Mutating a minibinder against a probable molybdenum cofactor guanylyltransferase

The starting design is a 64-residue minibinder that lays two helices and an N-terminal loop against a probable molybdenum cofactor guanylyltransferase from an Omnitrophica bacterium. All structures and binding effects here come from computed models of the complex, and none is measured.

Target sequence: MTSQPTGAIFCGGQSRRMGRPKAGIIFPDGAALIEKVYAAMKSVCQTVVLVGHGEGVPERLSGLKRVEDITPGLGPLGALESLLASGLDSHYLIAPCDLPCVTEHVFQYLVSRRYDNRPVVFNNAGTIEPLIGLYPDNLLPAIRQQIKDGRLSMQQLLVKTDTVCIDLPSAYRPLLTNTNTPFELSRVF

Starting binder: MSFKFLTKKQYKKYKKLQKINDEGHEAIKKIAEKNPGITEKELRRLKQGLADIFNAGMNAIYRS

Here is the predicted structure of the unmutated complex.
């Protein structure tokens, strides 16, 4: 029986594109941005952790385990290294904290395509989405070598490894909408 | 080398992009040599810039 992956919400980095931490942005229904991602992940993850030093994590999520960056300033690749090096699981479902429209359906779809030793990511109409994906722990040596080489691109990792790229169904495209500015956020309300 | 989701034509474009990325990293090395006061944070910022360019290039390749 295949166990559920550990969910990981990437909330680190200095992403203050809206003038404040993304994790703490409140929607009209009272939920913080990160809480929507958390709720969606819980359908396929018994355990969800936070990765990085993101500010503004709401009180309802203050009890979640937080995986700290091994080396600050390496972006998402460094966060992924820290997650896999934690030893918490063999497989990780990762997502950014800024998916205001996400539901469980996209994560359920992704997990249904799980492979033992291959990462699984979406191709969203010609854009690979590395921060929404299923990552096995066997990638850790490749991640560490790439960091040693100073190559910080997640796309570079995916091309160099045996990645499964699945086409995102067009019906799911709105579920992956990001918010990068107050203007973009107002459009999802 | 594991490039199973690239077509033969996409792989050729990827090789060109990788060469450009390598040249960018060599340029960063020379910047560091010419500027002994440069910080690790500044160098990482330059490397992140190359990663952003690489990401954009890969997305253009996927569409081809």
């Amino acid at each position: 029986m295949t166990s559920q992956p550990t969910g990981a919400i990437f909330c680190g980095g200095q992403s203050r594109r809206m003038g404040r931490p993304k994790a703490g942005i409140i929607f009209p229904d009272g939920a913080a941005l990160i809480e929507k991602v958390y709720a969606a992940m819980k359908s396929v993850c018994q355990t969800v952790v936070l990765v990085g030093h993101g500010e503004g994590v709401p009180e309802r999520l203050s009890g979640l385990k937080r995986v700290e960056d091994i080396t600050p300033g390496l972006g998402p690749l460094g966060a992924l290294e820290s997650l896999l090096a934690s030893g918490l699981d063999s497989h990780y479902l990762i997502a950014p904290c800024d998916l205001p429209c996400v539901t469980e359906h996209v994560f359920q779809y992704l997990v249904s395509r799980r492979y033992d030793n291959r990462p699984v990511v979406f191709n969203n109409a010609g854009t690979i989405e590395p921060l929404i994906g299923l990552y096995p722990d066997n990638l850790l040596p490749a991640i560490r070598q790439q960091i040693k080489d100073g190559r910080l691109s997640m796309q570079q990792l995916l091309v160099k490894t045996d990645t499964v790229c699945i086409d995102l169904p067009s019906a799911y495209r709105p579920l992956l909408t990001n918010t990068n500015t107050p203007f973009e956020l107002s459009r999802v309300f | 080398m594991s490039f199973k989701f690239l077509t033969k034509k996409q792989y050729k474009k990827y090789k060109k992009l990788q060469k450009i990325n390598d040249e960018g990293h060599e340029a960063i090395k020379k910047i560091a040599e010419k500027n002994p006061g440069i910080t690790e944070k500044e160098l990482r910022r330059l490397k992140q810039g190359l990663a952003d360019i690489f990401n954009a290039g890969m997305n253009a390749i996927y569409r081809s």

In the binder's loop, F5 rests on target L158, V159, T163 and C165. Helix 1 puts Y14 against target V159 and gathers N21, D22 and H25 around target R151. Helix 2 runs from target P72 and L74, across G150 to Q156, and on to G126, T127 and I128. Mutations are always in the binder, and each mutant is built on the current lead, meaning the best design so far.

Against the starting design, the Q18N/N55T mutant roughly ties on predicted affinity. T55 keeps the asparagine's hydrogen bond to target S153 and its contact with Q155. The shorter N18 only grazes target Q156, where glutamine made a hydrogen bond, and the bonds from binder N21 to target R151 and binder N59 to target Q155 also go. These seem dispensable in this setting. Neither mutation is kept.

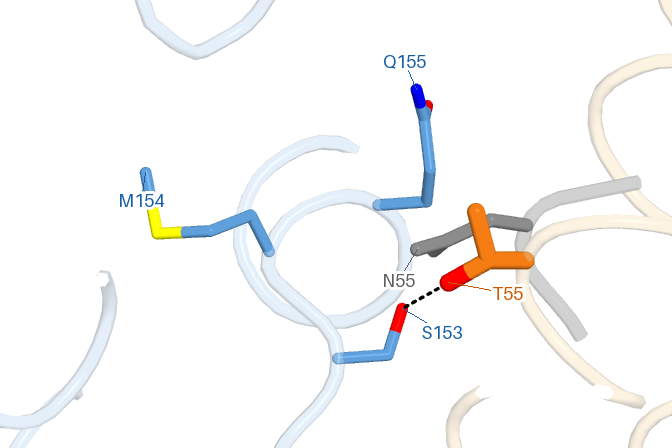
N55T beside target S153, M154 and Q155, with the old side chain gray, the new one orange and target residues blue. Each close-up shows one of several predicted models, with close polar atoms joined by dashes; a bond that most other predictions lack is treated as absent in the text.

S2K/F5G/H25Q is worth a look, because it is predicted to impair binding. Glycine leaves the target patch around L158 and V159 without the F5 ring, and K2 loses serine's contact with target K160. Q25 stays against target R151 and adds a hydrogen bond to the G150 backbone. Lost hydrophobic burial plausibly outweighs that gain, and the starting design stays.

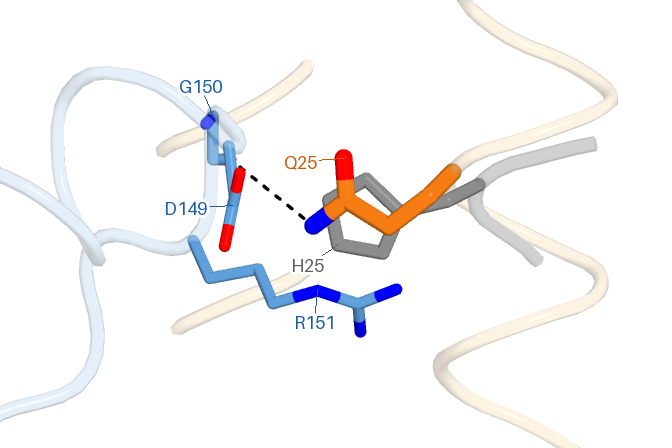
H25Q beside target D149, G150 and R151.

The complex with the binder bearing F5L/N21L/R63K is predicted to be far looser than with the current lead. The mutations replace the ring on the target's L158 patch and the side chains that hydrogen-bond to target R151 and T127. This mutant cannot be placed reliably on the target, so there are no new contacts to explain the drop. It is discarded.

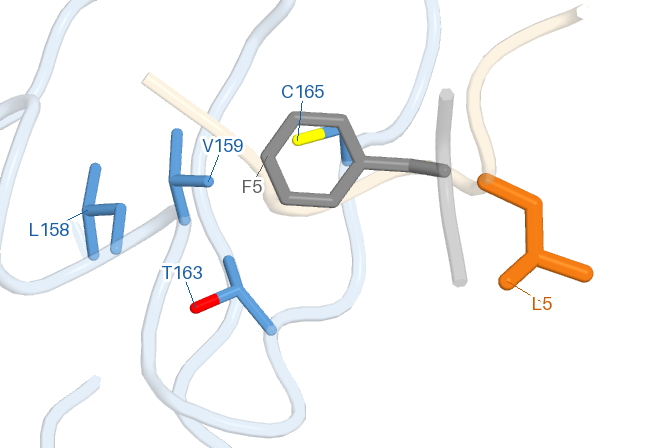
F5L laid onto the earlier design's pose, with target L158, V159, T163 and C165.

For L6E/R44L/K47E, the modelled consequence is that binding worsens. L44 still touches target L74 but cannot make arginine's hydrogen bond to the P72 backbone. E47 reverses a charge while staying on target G150 and adding L152, and E6 loses a marginal contact with target V159. Binder F3 also takes over part of the patch that F5 occupied. Either the missing bond or the shifted loop could be responsible, and nothing is kept.

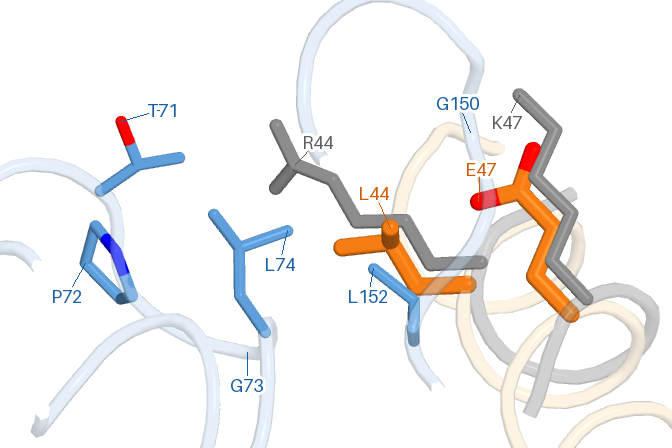
R44L and K47E with target P72, G73, L74, G150 and L152.

Against the current lead, the Q18E/K47R/N59F mutant wins on predicted affinity. E18 exchanges a hydrogen bond to target Q156 for a salt bridge with K160. F59 gives up a hydrogen bond to target Q155 and instead lies against T127 and Q155, while R47 touches target G150 as lysine did. Both charge pairing and added burial could help, though they are not separated here. All three mutations are carried forward.

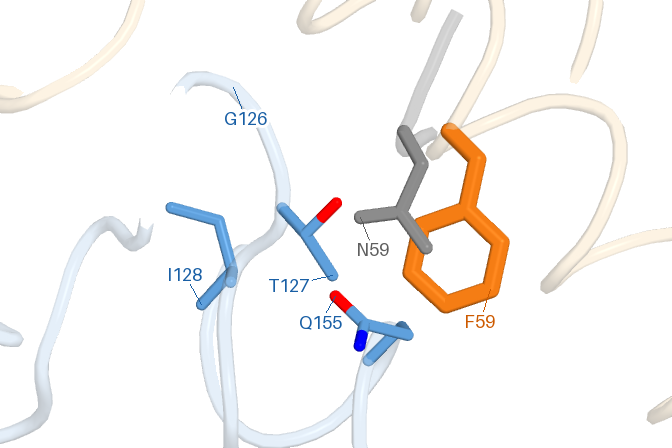
N59F beside target G126, T127, I128 and Q155.

F3P/N21D deserves a look, because it improves computed binding. P3 touches target V159 just as phenylalanine did. D21 turns a neutral hydrogen bond with target R151 into a salt bridge and adds a hydrogen bond to Q156. A carboxylate joining binder D22 at that arginine seems the likelier source of the gain, although proline may also stiffen the loop. This mutant becomes the current lead.

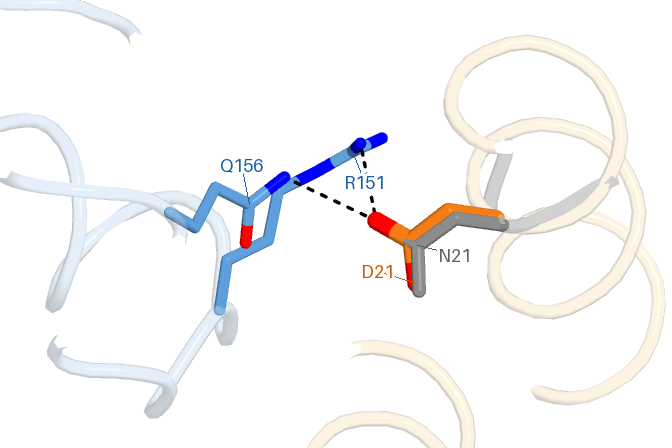
N21D with target R151 and Q156.

With F54Y/Y62R in the binder, the complex is expected to be looser than with the current lead. Y62 lies across target G126, T127, I128 and Q155 and hydrogen-bonds to Q155. Arginine bonds to target N123 and the G126 backbone instead, leaving T127 and Q155. Y54 keeps the phenylalanine's contacts and adds target S153, so position 62 is the more obvious suspect. The lead is unchanged.

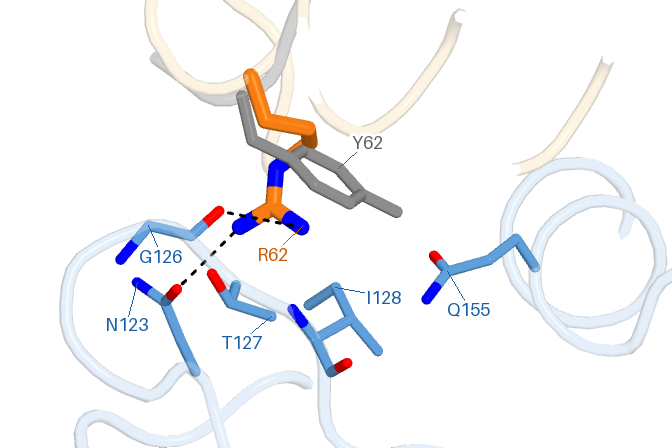
Y62R among target N123, G126, T127, I128 and Q155.

When the mutations are Y14W/F59N/Y62R, predicted binding worsens sharply. R62 again reaches target N123 at the expense of T127 and Q155. N59 recovers its hydrogen bond to target Q155 but gives up T127, while W14 stays on target V159 and adds K160. Stripping both rings from the T127 area probably costs more than the polar contacts repay, though the bulky tryptophan may contribute. The mutant is dropped.

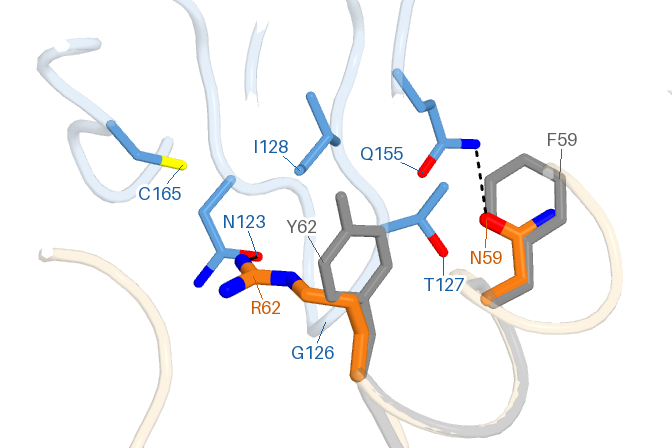
Y62R and F59N near target N123, G126, T127, I128 and Q155.

Compared with the current lead, F54Q/M58L loses on modelled affinity. F54 covers target Q155 and Q156, whereas glutamine contacts only Q156, to which it hydrogen-bonds. L58 retains methionine's contacts with target Q155 and V159, and binder F5 slips off target I128. Glutamines offer methylenes and flat amide faces for packing, which may be why this polar stretch of the target suits a ring. Neither change is retained.

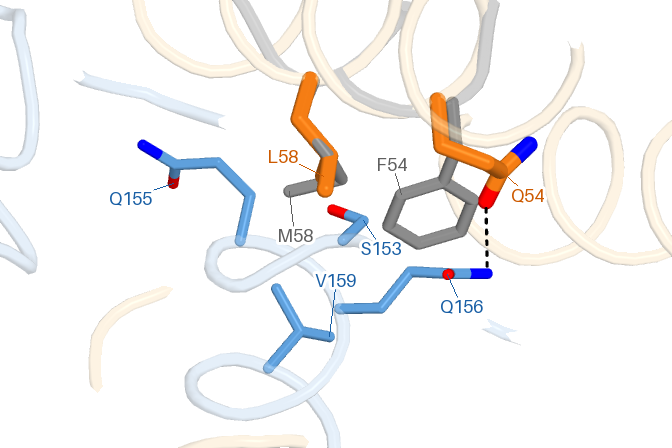
F54Q and M58L against target S153, Q155, Q156 and V159.

Y14W/Y62Q is worth examining, because it greatly impairs predicted binding. Q62 preserves the hydrogen bond to target Q155, touches T127 and bonds to the I128 backbone, but lacks tyrosine's broad coverage. W14 sits on target V159 as before. The Q155 bond is apparently not enough to protect the interface, although the damage could come from losing the ring at 62, enlarging the one at 14, or both. The lead stands.

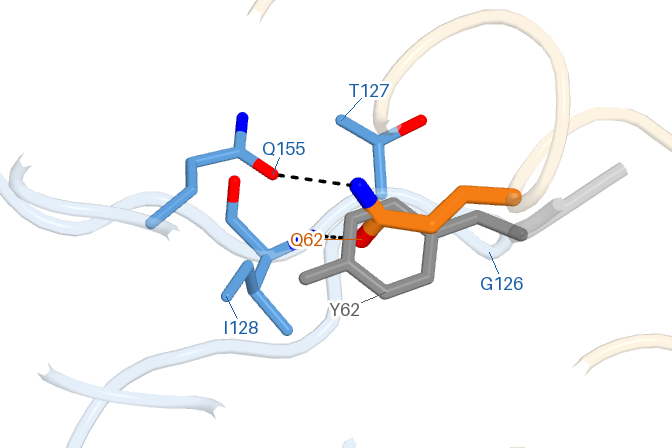
Y62Q beside target G126, T127, I128 and Q155.

The complex formed with D21N/R44Q/Y62R is modelled as much looser than with the current lead. N21 reduces the salt bridge with target R151 to a hydrogen bond and lets go of Q156. Q44 keeps target L74 but loses G73 and the P72 backbone bond, and R62 once more leaves target Q155 for N123. Losses at separate parts of the interface probably add up, and none of these mutations goes forward.

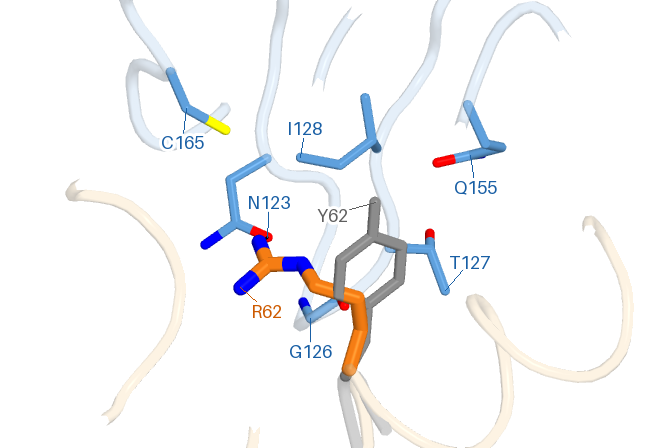
Y62R with target N123, G126, T127, I128, Q155 and C165.

In the case of F5V/Y14H, computed binding worsens by a large margin. In the lead, F5 spans target I128, L158, V159, T163 and C165, but the short, branched valine reaches only T163 and C165. H14 still touches target V159, with a smaller and more polar ring. Binder L6 settles onto V159 too, apparently without making up for the lost hydrophobic cover. The lead stays.

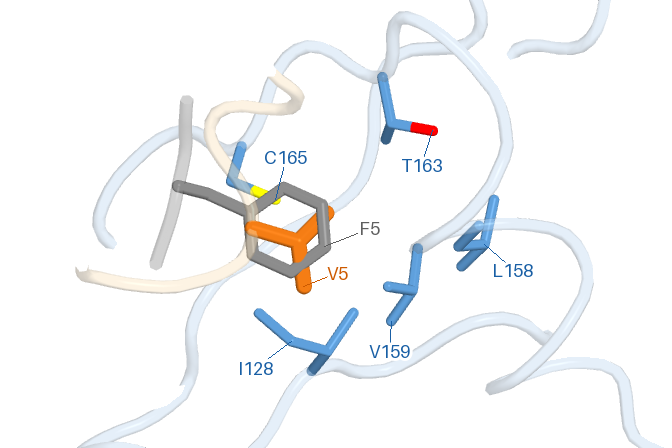
F5V facing target I128, L158, V159, T163 and C165.

Against the current lead, the F5W/R47K mutant about ties on predicted affinity. W5 holds target I128, V159 and C165 while giving up L158 and T163, and K47 meets target G150 as arginine does. Unless the two effects cancel, this suggests that another large aromatic serves at 5 and either basic residue serves at 47. The lead keeps F5 and R47.

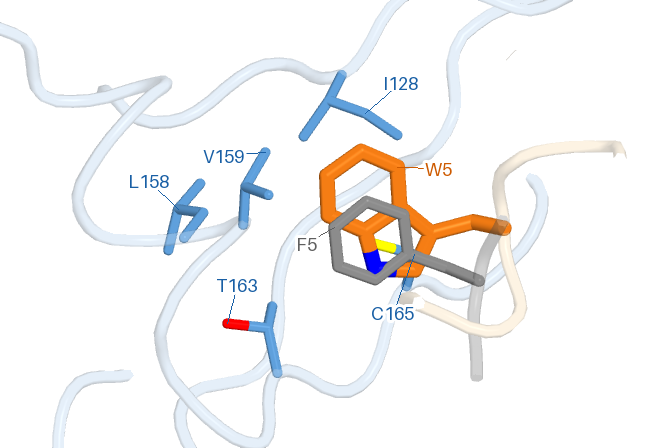
F5W facing target I128, L158, V159, T163 and C165.

A51L/Y62F merits a look, because it is predicted to weaken binding severely. Without the hydroxyl, F62 loses the hydrogen bond to target Q155, and its packing shrinks to I128 and Q155. L51 touches target L152 and S153 as alanine did, but its bulk may shift the binder: D21 loses target Q156, R44 loses target L74, and R47 loses target G150. Either mutation could be to blame, and both are discarded.

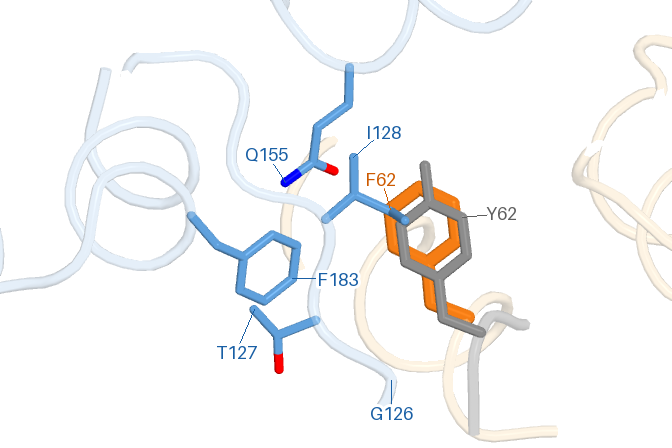
Y62F near target G126, T127, I128 and Q155.

The binder bearing F5G/F54I is expected to form a far looser complex than the current lead. G5 has no lasting contact with the hydrophobic patch that phenylalanine filled, and binder K4 replaces P3 against target V159. I54 keeps target Q156 but trades Q155 for S153. This fits the earlier losses when either ring was removed, without showing which matters more. The lead is retained.

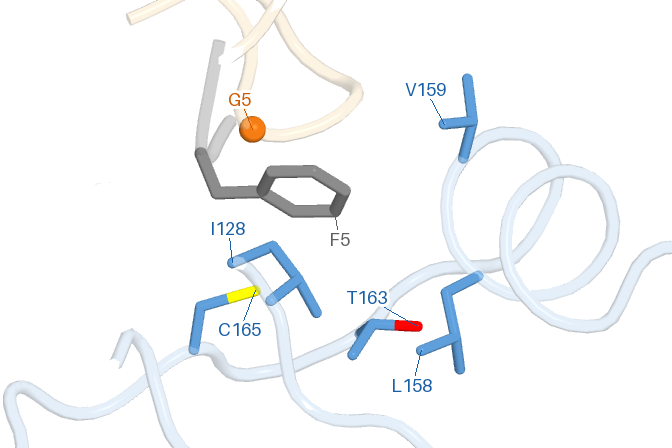
F5G facing target I128, L158, V159, T163 and C165.

For Y14W/F54L/N55L, the predicted consequence is much worse binding. L55 leans on target Q155 but cannot make asparagine's hydrogen bond to S153, and L54 shifts from target Q155 toward S153. W14 spreads beyond target V159 onto Q155 and Q156. Binder E18 also loses its salt bridge to target K160, and binder Y62 its bond to target Q155, so the repacking seems to disturb its polar neighbours. These mutations are not kept.

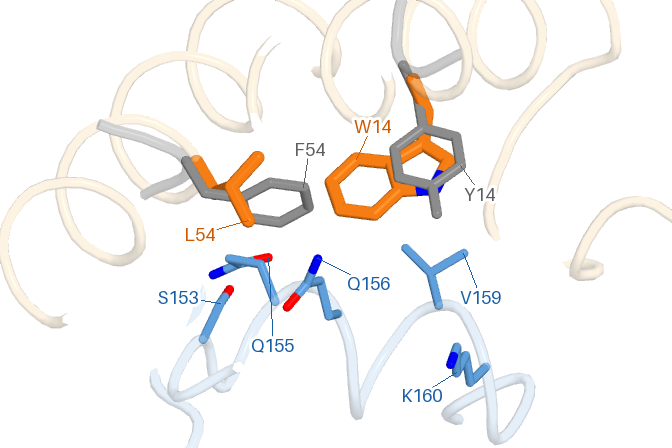
F54L and Y14W with target S153, Q155, Q156, V159 and K160.

The best design overall carries F3P, Q18E, N21D, K47R and N59F. It is predicted to bind better than the start, and its interface is modelled with confidence.

Final binder: MSPKFLTKKQYKKYKKLEKIDDEGHEAIKKIAEKNPGITEKELRRLRQGLADIFNAGMFAIYRS

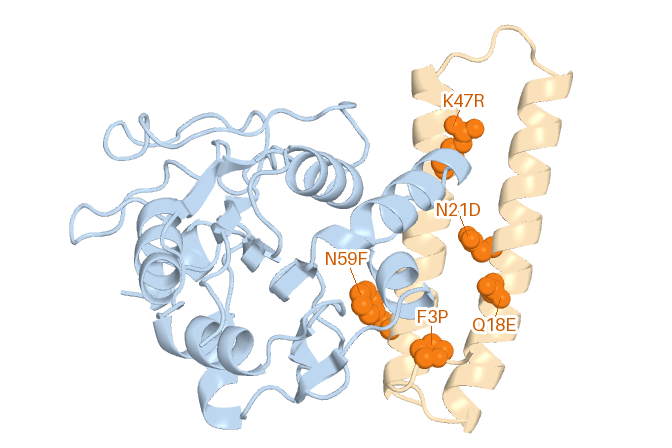
The whole final complex, with the target pale blue, the binder pale orange and side chains that differ from the start as orange spheres.

Every mutant combines changes, so the preferences at single positions are inferences. The predictions favor a large aromatic, phenylalanine or tryptophan, at binder position 5 to cover the target patch around I128, V159 and C165. On helix 2 they favor F54 over target Q155 and Q156, F59 on target T127, and Y62, which both covers target G126 to I128 and hydrogen-bonds to Q155. Around these rings they favor acids at 18, 21 and 22 facing target K160 and R151, R44 reaching the target's P72 backbone, a basic residue at 47, and a small hydrogen-bonding side chain at 55 for target S153. Binder Y14, A51 and M58 look best left alone.

The predictions argue against small or aliphatic residues at 5, extra bulk at 51, tryptophan or histidine at 14, and every replacement tried at 54 and 62. In particular, mutants that give up one of the interface rings for a new hydrogen bond consistently lose predicted affinity.